The target was a Ca2+-binding protein from Microsporidia.

Target sequence: MERDSLQNDPRAFDIGKKGFLSYEEYKGYCLSILKQPLGRKKTGDRIEYNDIRFESCGAEIDGVFDFFSSGEDYISFQTLKKAISKLEMSISNEDIAMMLDMLDSNKQVSRELFSRLFG

Starting minibinder sequence: GFSKMIKKVYRKALKEKRKYIKLLEEIAKQDKSDKKEMKAAIKAKKKFKKNMRKYVQELLKILRELKKDEKAYQKNKLLLAHAFFYALAQLFN

Predicted complex (target, then binder):
């Protein structure tokens, strides 16, 4: 199965896999996460993946695991239910529990396990 | 079988993500004001999320069928989990 990252990845905007983003590709990435891009004069026309910066308006939760775990050490039923409620989805408690069971029969998914399953 | 059904929904989600990225690249190239670009991006993301929610609902239908067959569930659970969490992650991002 073709795998794609769960995390937003600026590499998806690098046409031709050049190893950097053009300014227009950088803008596209910023818009994909609803962050205001810096002007071209501040970034230049060659933006390295590790140098991506924005006008200040970032989200408080940066990682997918931290979203599903509510910043706790584990994804649990309670943290997953809370996360799903923030996504404006109506998913039954039975289905949420099964989604968690699919990842771990003890219904506690560590960052390590999550990374192993989806990394 | 179930594997084929799950993969079909997952491929739709991948295609939708690529379409969304291409749309954002087009918005960025139009070189409009920052405010107009952000408004267009918000609209594009809203449509993208609507489609992802639809795919989550399709995966839930598959889950309900898998609940009926423990052997099929165990065989397909990781594939289904991957598709589920991929789509949910897109809704967060």
């Amino acid at each position: 199965m073709e795998r794609d990252s769960l995390q937003n990845d600026p590499r998806a905007f690098d046409i031709g896999k050049k190893g950097f983003l053009s300014y227009e590709e950088y803008k596209g990435y910023c818009l994909s996460i609803l962050k205001q891009p810096l002007g071209r004069k501040k970034t230049g026309d060659r933006i390295e993946y590790n140098d991506i910066r924005f006008e200040s308006c970032g989200a408080e939760i940066d990682g997918v695991f931290d979203f599903f775990s509510s910043g706790e050490d584990y994804i649990s039923f309670q943290t997953l239910k809370k996360a799903i409620s923030k996504l404006e989805m109506s998913i039954s408690n039975e289905d949420i529990a099964m989604m968690l069971d699919m990842l771990d029969s003890n219904k506690q998914v560590s960052r390590e396990l999550f990374s192993r399953l989806f990394g | 079988g179930f594997s084929k059904m799950i993969k079909k929904v997952y491929r739709k989600a991948l295609k939708e993500k690529r379409k969304y990225i291409k749309l954002l690249e087009e918005i960025a190239k139009q070189d409009k004001s920052d405010k107009k670009e952000m408004k267009a991006a918000i609209k594009a993301k809203k449509k993208f999320k609507k489609n992802m929610r639809k795919y989550v609902q399709e995966l839930l239908k598959i889950l309900r069928e898998l609940k009926k067959d423990e052997k099929a569930y165990q065989k397909n659970k990781l594939l289904l989990a991957h598709a589920f969490f991929y789509a949910l992650a897109q809704l967060f991002n």

All complexes were modeled, and all binding outcomes were predicted from those models rather than measured.

The first variant carried p.Leu14His in binder helix 1, where the leucine had no consistent target contact. Computed binding stayed about level, and the starting design was retained. In a shifted pose, His14 lay against target Gln36 and hydrogen-bonded to it, apparently with little net benefit.

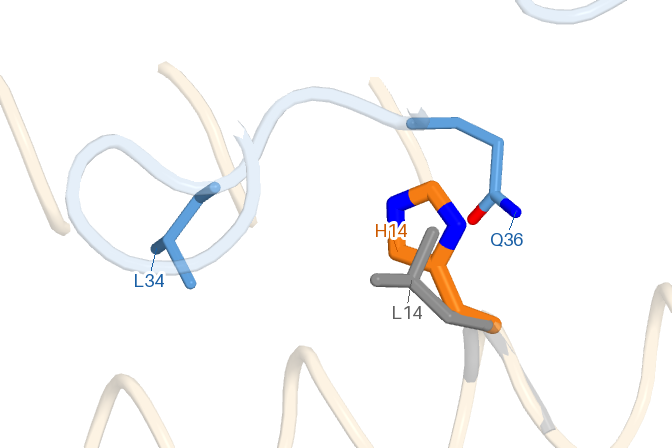
The p.Leu14His site is shown with the old side chain in gray, the new one in orange, and target Leu34 and Gln36 in blue. The close-ups each come from a single predicted structure, whose polar contacts are dashed; the text goes by what most predictions agree on, which may be fewer bonds.

Variant 2 combined p.Ile27Tyr, p.Lys67Trp and p.Leu88Phe. Ile27 had no regular partner, Lys67 paired with target Glu94 and touched Met98, and Leu88 rested on target Phe68 and Leu87. The set was predicted to be harmless but no better, and was not kept. The pose moved, Tyr27 stayed free, and Trp67 met target Met98 and Asp101 without a salt bridge. Phe88 additionally reached target Ile84, Ile91 and Met99, suggesting room there for a larger hydrophobic group.

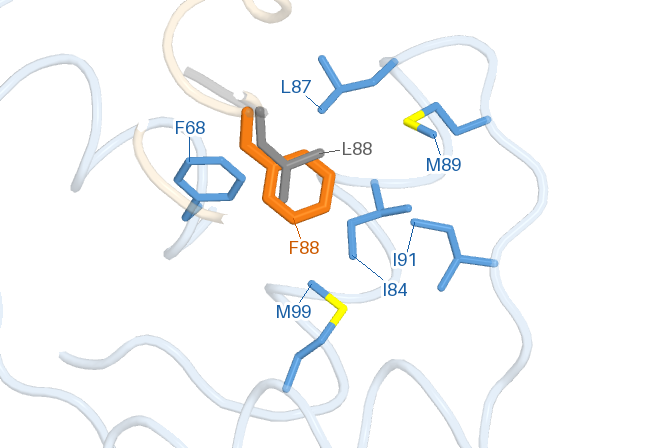
The p.Leu88Phe site is shown with target Phe68, Ile84, Leu87, Ile91 and Met99.

Variant 3 introduced p.Arg18Met at a helix 1 position without lasting target contact. It was predicted to improve binding and became the best design so far. Met18 only grazed target Ile15, too little contact to explain the gain.

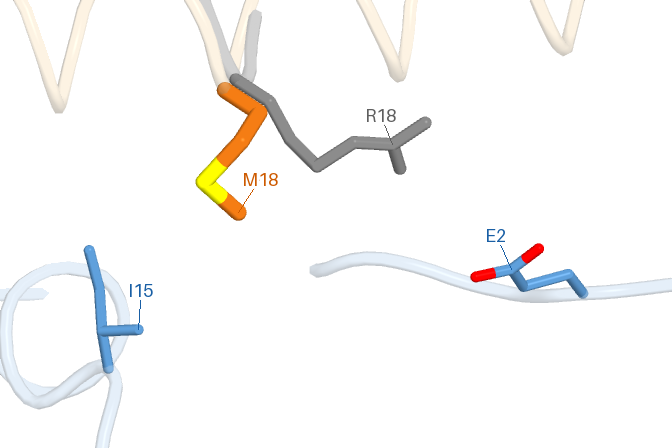
The p.Arg18Met site appears with target Glu2 and Ile15.

To that design, variant 4 added p.Glu25Lys, p.Tyr73His and p.Ala89Val. Binder Glu25 sat near the target's like-charged Glu25, and Ala89 touched target Leu6 and Val64. Tyr73 lay against target Met98 and Met102, hydrogen-bonding to Asp101 and the Met102 backbone. Computed binding went down. Lys25 formed a salt bridge with target Glu25 and Val89 also reached target Phe68, but His73 merely brushed target Met102. Losing the longer tyrosine's hydrogen bonds may have outweighed both additions.

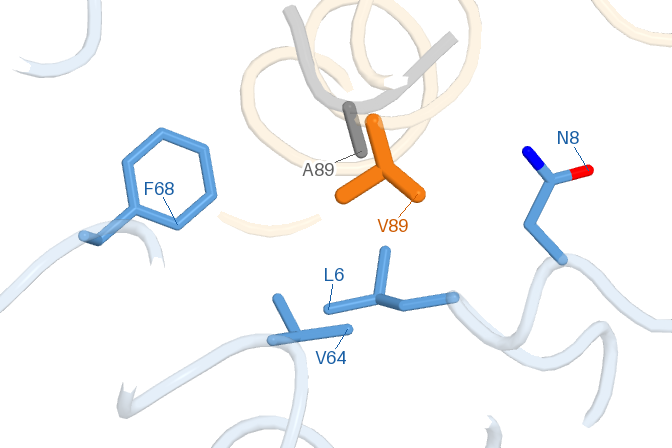
Target Leu6, Val64 and Phe68 are drawn around p.Ala89Val.

Variant 5 comprised p.Lys45Leu, p.Lys77Arg and p.Leu78Lys. Lys45 touched target Leu34 and hydrogen-bonded to the Ser32 backbone, Lys77 rested on target Met102, and Leu78 skimmed target Met102 and Leu117. The combination was computed to be unfavorable. In an altered pose, Arg77 gained a hydrogen bond to the target's Met102 backbone, but Leu45 and Lys78 both disengaged, which possibly cost more.

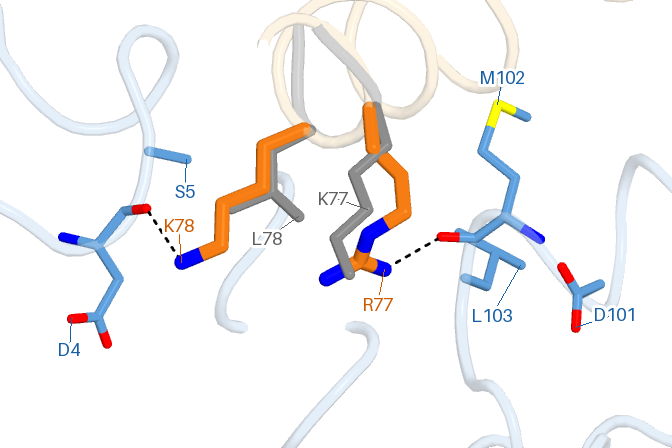
The p.Lys77Arg and p.Leu78Lys sites appear with target Asp101, Met102 and Leu103.

In variant 6, p.Phe92Ile replaced a helix 3 ring that lay against target Phe67. Predicted binding was essentially unchanged, and the variant was set aside. The binder shifted, with Ile92 touching target Val64, Phe67 and Phe68. This hydrophobic patch seemed not to require an aromatic partner.

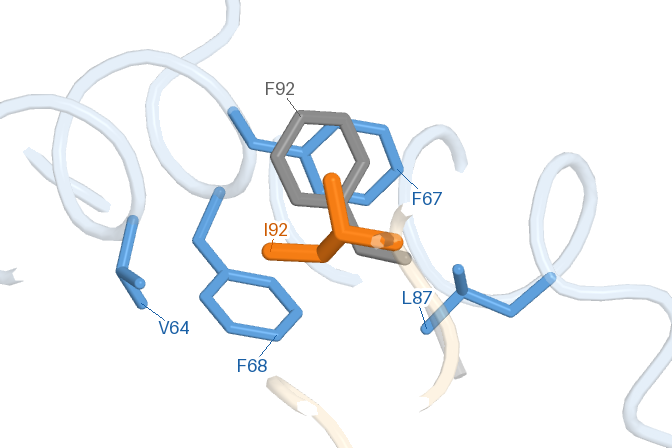
Target Val64, Phe67, Phe68 and Leu87 are drawn around p.Phe92Ile.

Variant 7 joined p.Met38Val, p.Tyr86Phe and p.Phe92Met. Met38 contacted target Leu31, Leu34 and Lys35; Tyr86 touched target Leu6 and hydrogen-bonded to Asp4; and Phe92 met target Phe67. The set was computed to be neutral and was not adopted. Val38 and Phe86 lost their partners, while Met92 covered target Val64 and Phe67. The lost contacts were perhaps peripheral, or were offset elsewhere.

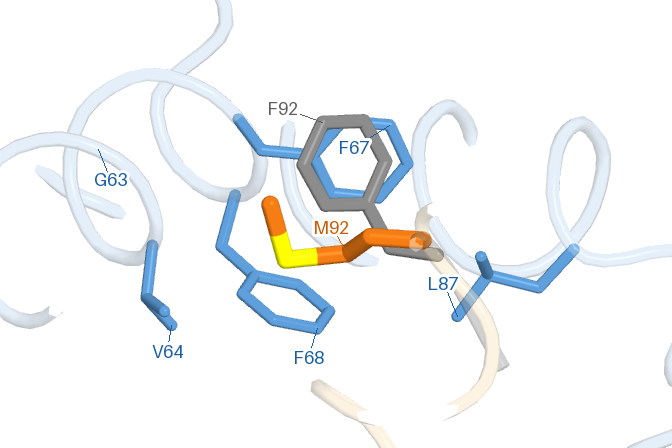
The p.Phe92Met site is shown with target Val64, Phe67 and Phe68.

Variant 8 carried p.Glu25Phe, p.Leu80Phe and p.Gln90Ile. Binder Glu25 faced target Glu25, binder Leu80 touched target Met102, and Gln90 grazed target Ser5 and Leu6. Together the substitutions were predicted to impair binding. Phe25 lay on target Glu24 and Glu25, Phe80 reached target Met99 and Met102, and Ile90 brushed target Gln7. Elsewhere, binder Arg64 lost its salt bridge to target Asp95, and binder Tyr73 its hydrogen bond to target Asp101. The added bulk may have displaced these polar pairs.

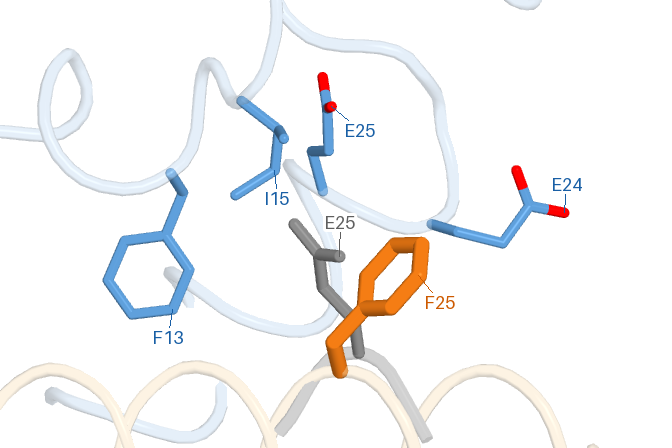
The p.Glu25Phe site appears with target Phe13, Ile15, Glu24 and Glu25.

Variant 9 combined p.Leu23Glu, p.Phe84Ile and p.Phe92Ile. Leu23 had no regular partner, Phe84 touched target Met99, and Phe92 touched target Phe67. Computed binding went up, making this the best design so far and the basis for further substitutions. Glu23 remained free, Ile84 only skimmed target Met99 and Met102, and Ile92 met target Val64 and Phe67. As the pose shifted, binder Leu60 and Leu63 reached target Met99, and binder Gln57 hydrogen-bonded to the target's Ser90 backbone. A smaller residue 84 may have let helix 2 settle closer, although no single substitution could be credited and p.Phe92Ile alone had been neutral.

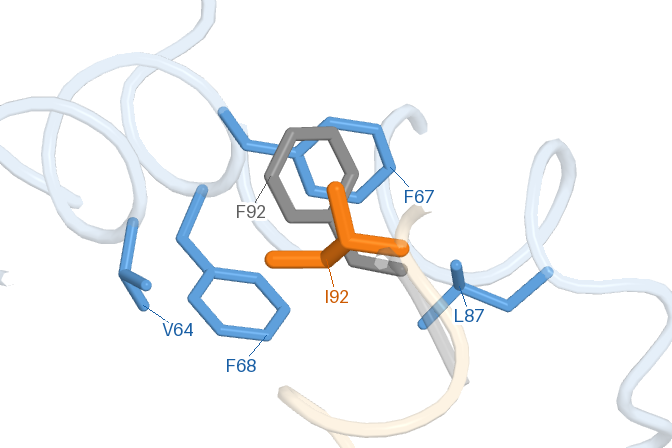
The p.Phe92Ile site is shown with target Val64, Phe67, Phe68 and Leu87.

Variant 10 introduced p.Tyr10Met, p.Arg53His and p.Arg64Ser. Tyr10 lacked a consistent contact. Arg53 paired with target Glu88, touched Met89 and hydrogen-bonded to the Leu87 backbone, while Arg64 paired with target Asp95. The set was predicted to be harmful. His53 kept only target Met89, and Met10 and Ser64 held no partner. Losing both arginine salt bridges plausibly contributed, even though binder Lys67 found target Glu94 and Asp95 in the new pose.

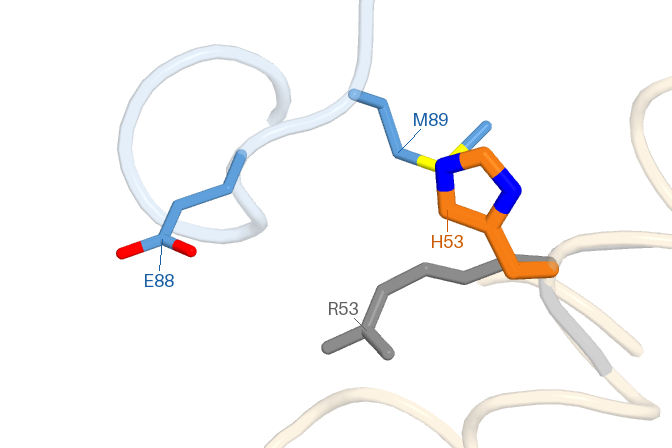
Target Glu88 and Met89 are drawn beside p.Arg53His.

Variant 11 comprised p.Leu78His, p.His82Tyr and p.Ile92Ala, all in helix 3. Leu78 touched target Leu117, His82 target Phe118, and Ile92 target Val64 and Phe67. Computed binding held roughly steady, and the set was not carried forward. In a shifted pose, His78 and Tyr82 hydrogen-bonded to the backbones of target Met102 and Asp4, respectively, and Tyr82 also reached target Met1, Arg3 and Leu6. Ala92 kept only target Phe67, so gains and losses may have balanced.

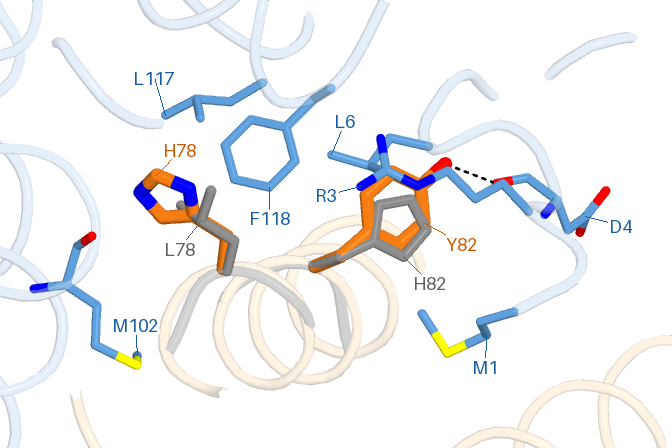
The p.His82Tyr and p.Leu78His sites appear with target Asp4, Met102, Leu117 and Phe118.

In variant 12, p.Tyr73Glu replaced the tyrosine that lay on target Met102 and hydrogen-bonded to its backbone and to Asp101. The substitution was predicted to impair binding. Glu73 found no stable partner, the binder moved, and its Lys77 left target Met102. Glutamate lacked the ring for packing and was probably repelled by target Asp101.

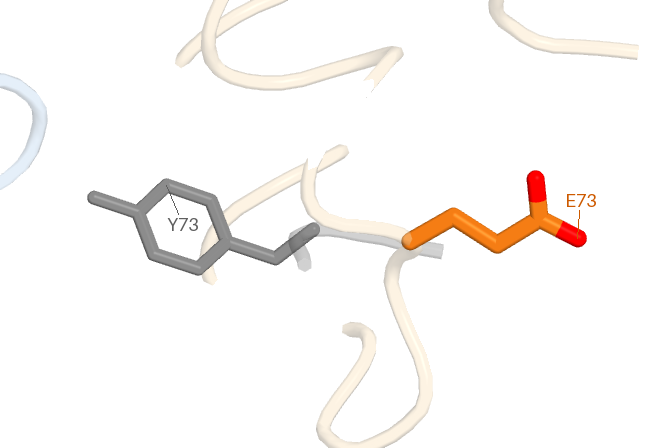
The p.Tyr73Glu site is shown with the old binder overlaid on the new pose.

Variant 13 carried p.Phe85Lys in helix 3, where the ring sat among target Phe68, Leu80, Met99, Leu103 and Phe118. It was computed to be unfavorable. The pose changed, and Lys85 paired with target Asp4 and touched Phe114, keeping only Phe118 of the original partners. A salt bridge apparently could not replace the burial of a ring in this hydrophobic pocket.

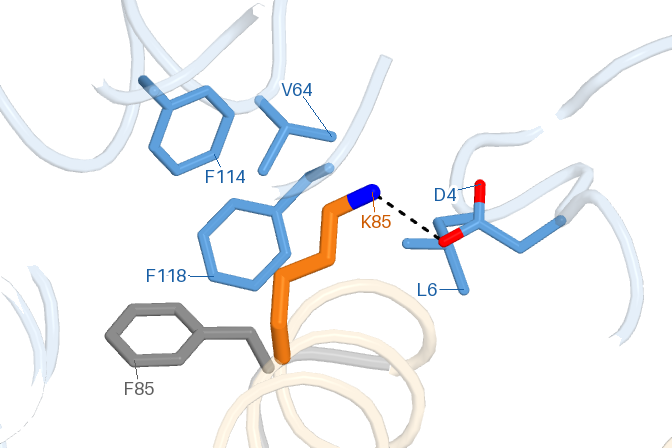
Target Asp4, Phe114 and Phe118 are drawn around p.Phe85Lys.

Variant 14 joined p.Arg11Lys, p.Ala81Glu and p.His82Glu. Arg11 had no lasting contact, Ala81 touched target Met102, and His82 touched target Phe118. Computed binding fell. Lys11 stayed free in the shifted pose, Glu81 lay among target Met99, Met102, Leu103 and Leu117, and Glu82 met target Leu117 and Phe118. Binder Tyr73 also lost its hydrogen bonds. Stripping water from carboxylates against a nonpolar surface was a likely penalty.

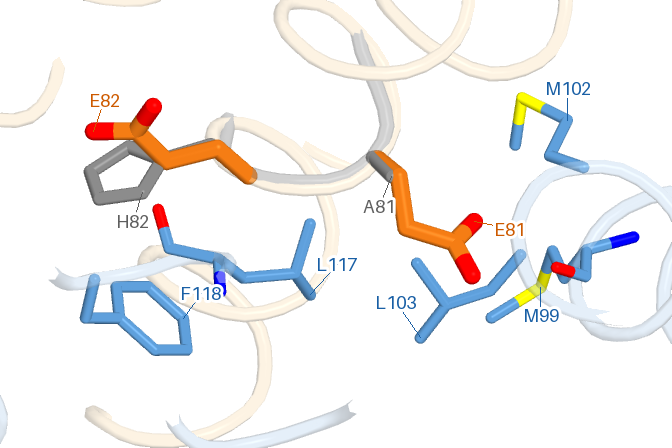
The p.Ala81Glu and p.His82Glu sites appear with target Met99, Met102, Leu103, Leu117 and Phe118.

Variant 15 introduced p.Leu91Ile where the leucine contacted target Leu87 and Met89. This was predicted to be harmful. The binder shifted, Ile91 kept only target Leu87, and binder Gln57 also lost target Met89. Branching nearer the backbone probably fitted this surface less well.

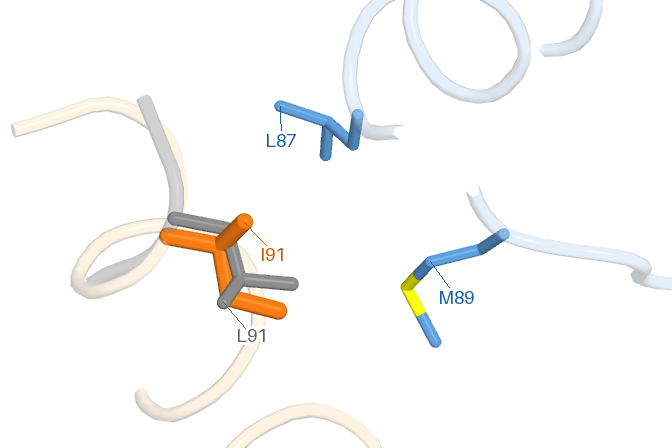
Target Leu87 and Met89 are drawn beside p.Leu91Ile.

Variant 16 combined p.Arg64Asn, p.Leu80Phe and p.Ile92Val. Arg64 paired with target Asp95, binder Leu80 touched target Met102, and Ile92 touched target Val64 and Phe67. Computed binding went down. In the altered pose, Asn64 only grazed target Asp95, Phe80 stayed on target Met102, and Val92 kept just target Phe67. Because alanine had been tolerated at position 92 in variant 11, the lost salt bridge or the bulkier residue 80 seemed the likelier cause.

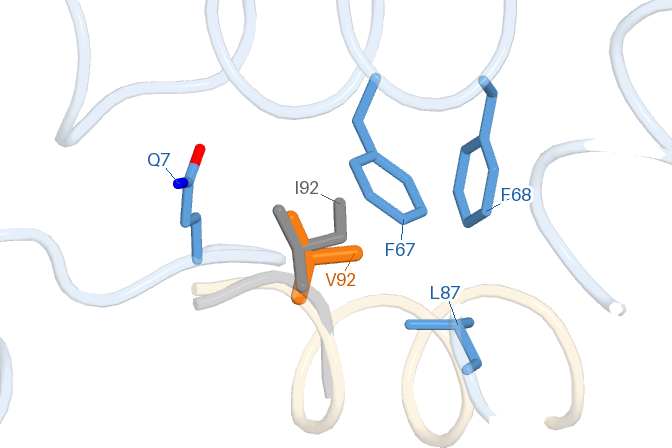
The p.Ile92Val site is shown with target Phe67, Phe68 and Leu87.

Variant 17 comprised p.Tyr10Ala, p.Leu79Gly and p.Leu88Gln. Tyr10 had no regular partner, Leu79 brushed target Leu34, and Leu88 rested on target Phe68 and Leu87. The set was predicted to impair binding severely. The binder could not be placed reliably, so its new contacts were unknown. A polar amide on a hydrophobic patch, a helix-weakening glycine and removal of the tyrosine could each have contributed.

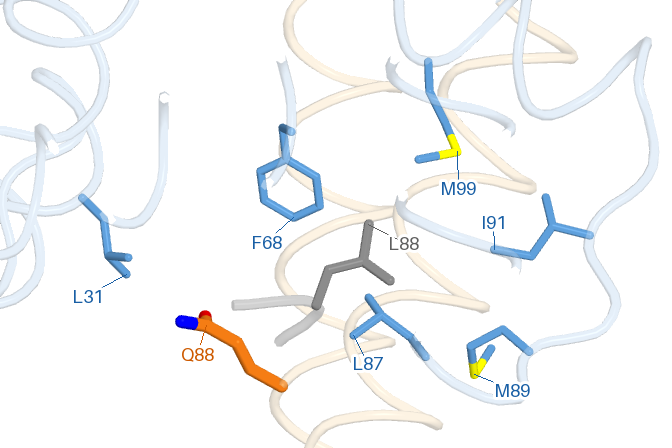
The p.Leu88Gln site is overlaid on the earlier design's pose, with target Phe68, Leu87, Ile91 and Met99.

In variant 18, p.Tyr10Leu replaced the same helix 1 tyrosine, which lacked steady target contact. It was computed to be unfavorable. Leu10 reached target Leu34, and binder Leu14 and Lys17 met target Gln36. These added contacts did not explain the decline, which raised the possibility that losing Tyr10 had also mattered in variants 10 and 17.

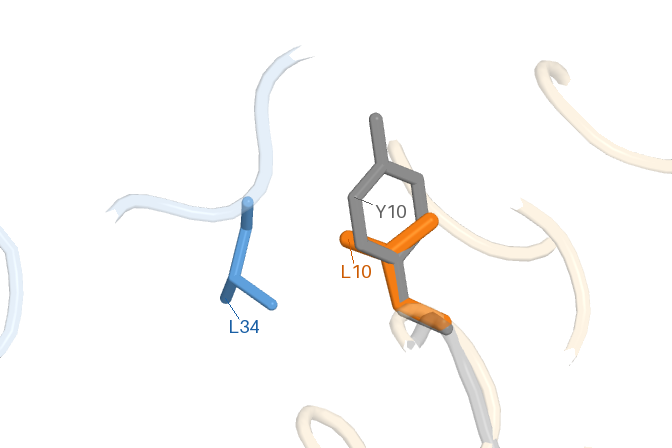
Target Leu34 is drawn beside p.Tyr10Leu.

The best design overall was variant 9, carrying p.Arg18Met, p.Leu23Glu, p.Phe84Ile and p.Phe92Ile. Its predicted binding was far better than that of the starting design, and its interface was modeled with confidence.

Final sequence: GFSKMIKKVYRKALKEKMKYIKELEEIAKQDKSDKKEMKAAIKAKKKFKKNMRKYVQELLKILRELKKDEKAYQKNKLLLAHAIFYALAQLIN

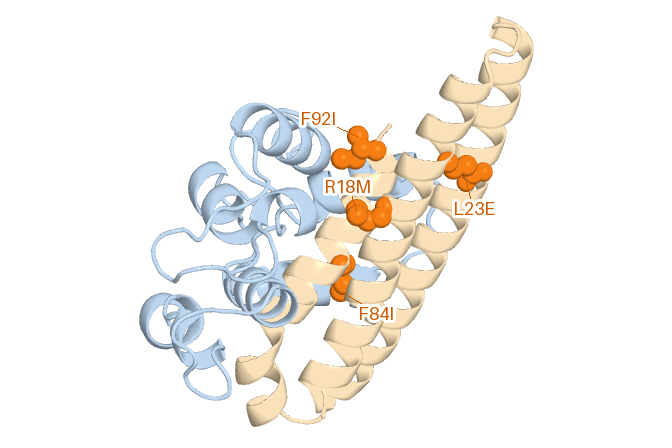
The final complex is shown with the target in pale blue, the binder in pale orange, and side chains differing from the start as orange spheres.

Overall, the predictions favored a hydrophobic face on binder helices 2 and 3, bordered by polar contacts. On helix 3, Phe85 filled the pocket formed by target Phe68, Leu80, Met99, Leu103 and Phe118. Position 88 suited leucine or phenylalanine against target Phe68 and Leu87, position 91 preferred leucine to isoleucine, and position 92 accepted several nonpolar side chains. On helix 2, Leu60 and Leu63 reached target Met99 in the design bearing the smaller Ile84. At the border, the models favored Tyr73 against target Asp101 and Met102, and arginines at 53 and 64 opposite target Glu88 and Asp95. On helix 1, they preferred Met18 and Tyr10 for reasons the contacts left unclear.

The predictions disfavored a charge at binder position 73 or 85 and, on the weaker evidence of combined substitutions, acids at 81 and 82, phenylalanine at 80, glycine at 79 and glutamine at 88. Preserving the hydrophobic core and its flanking polar pairs served computed binding better than simply adding contacts at the periphery.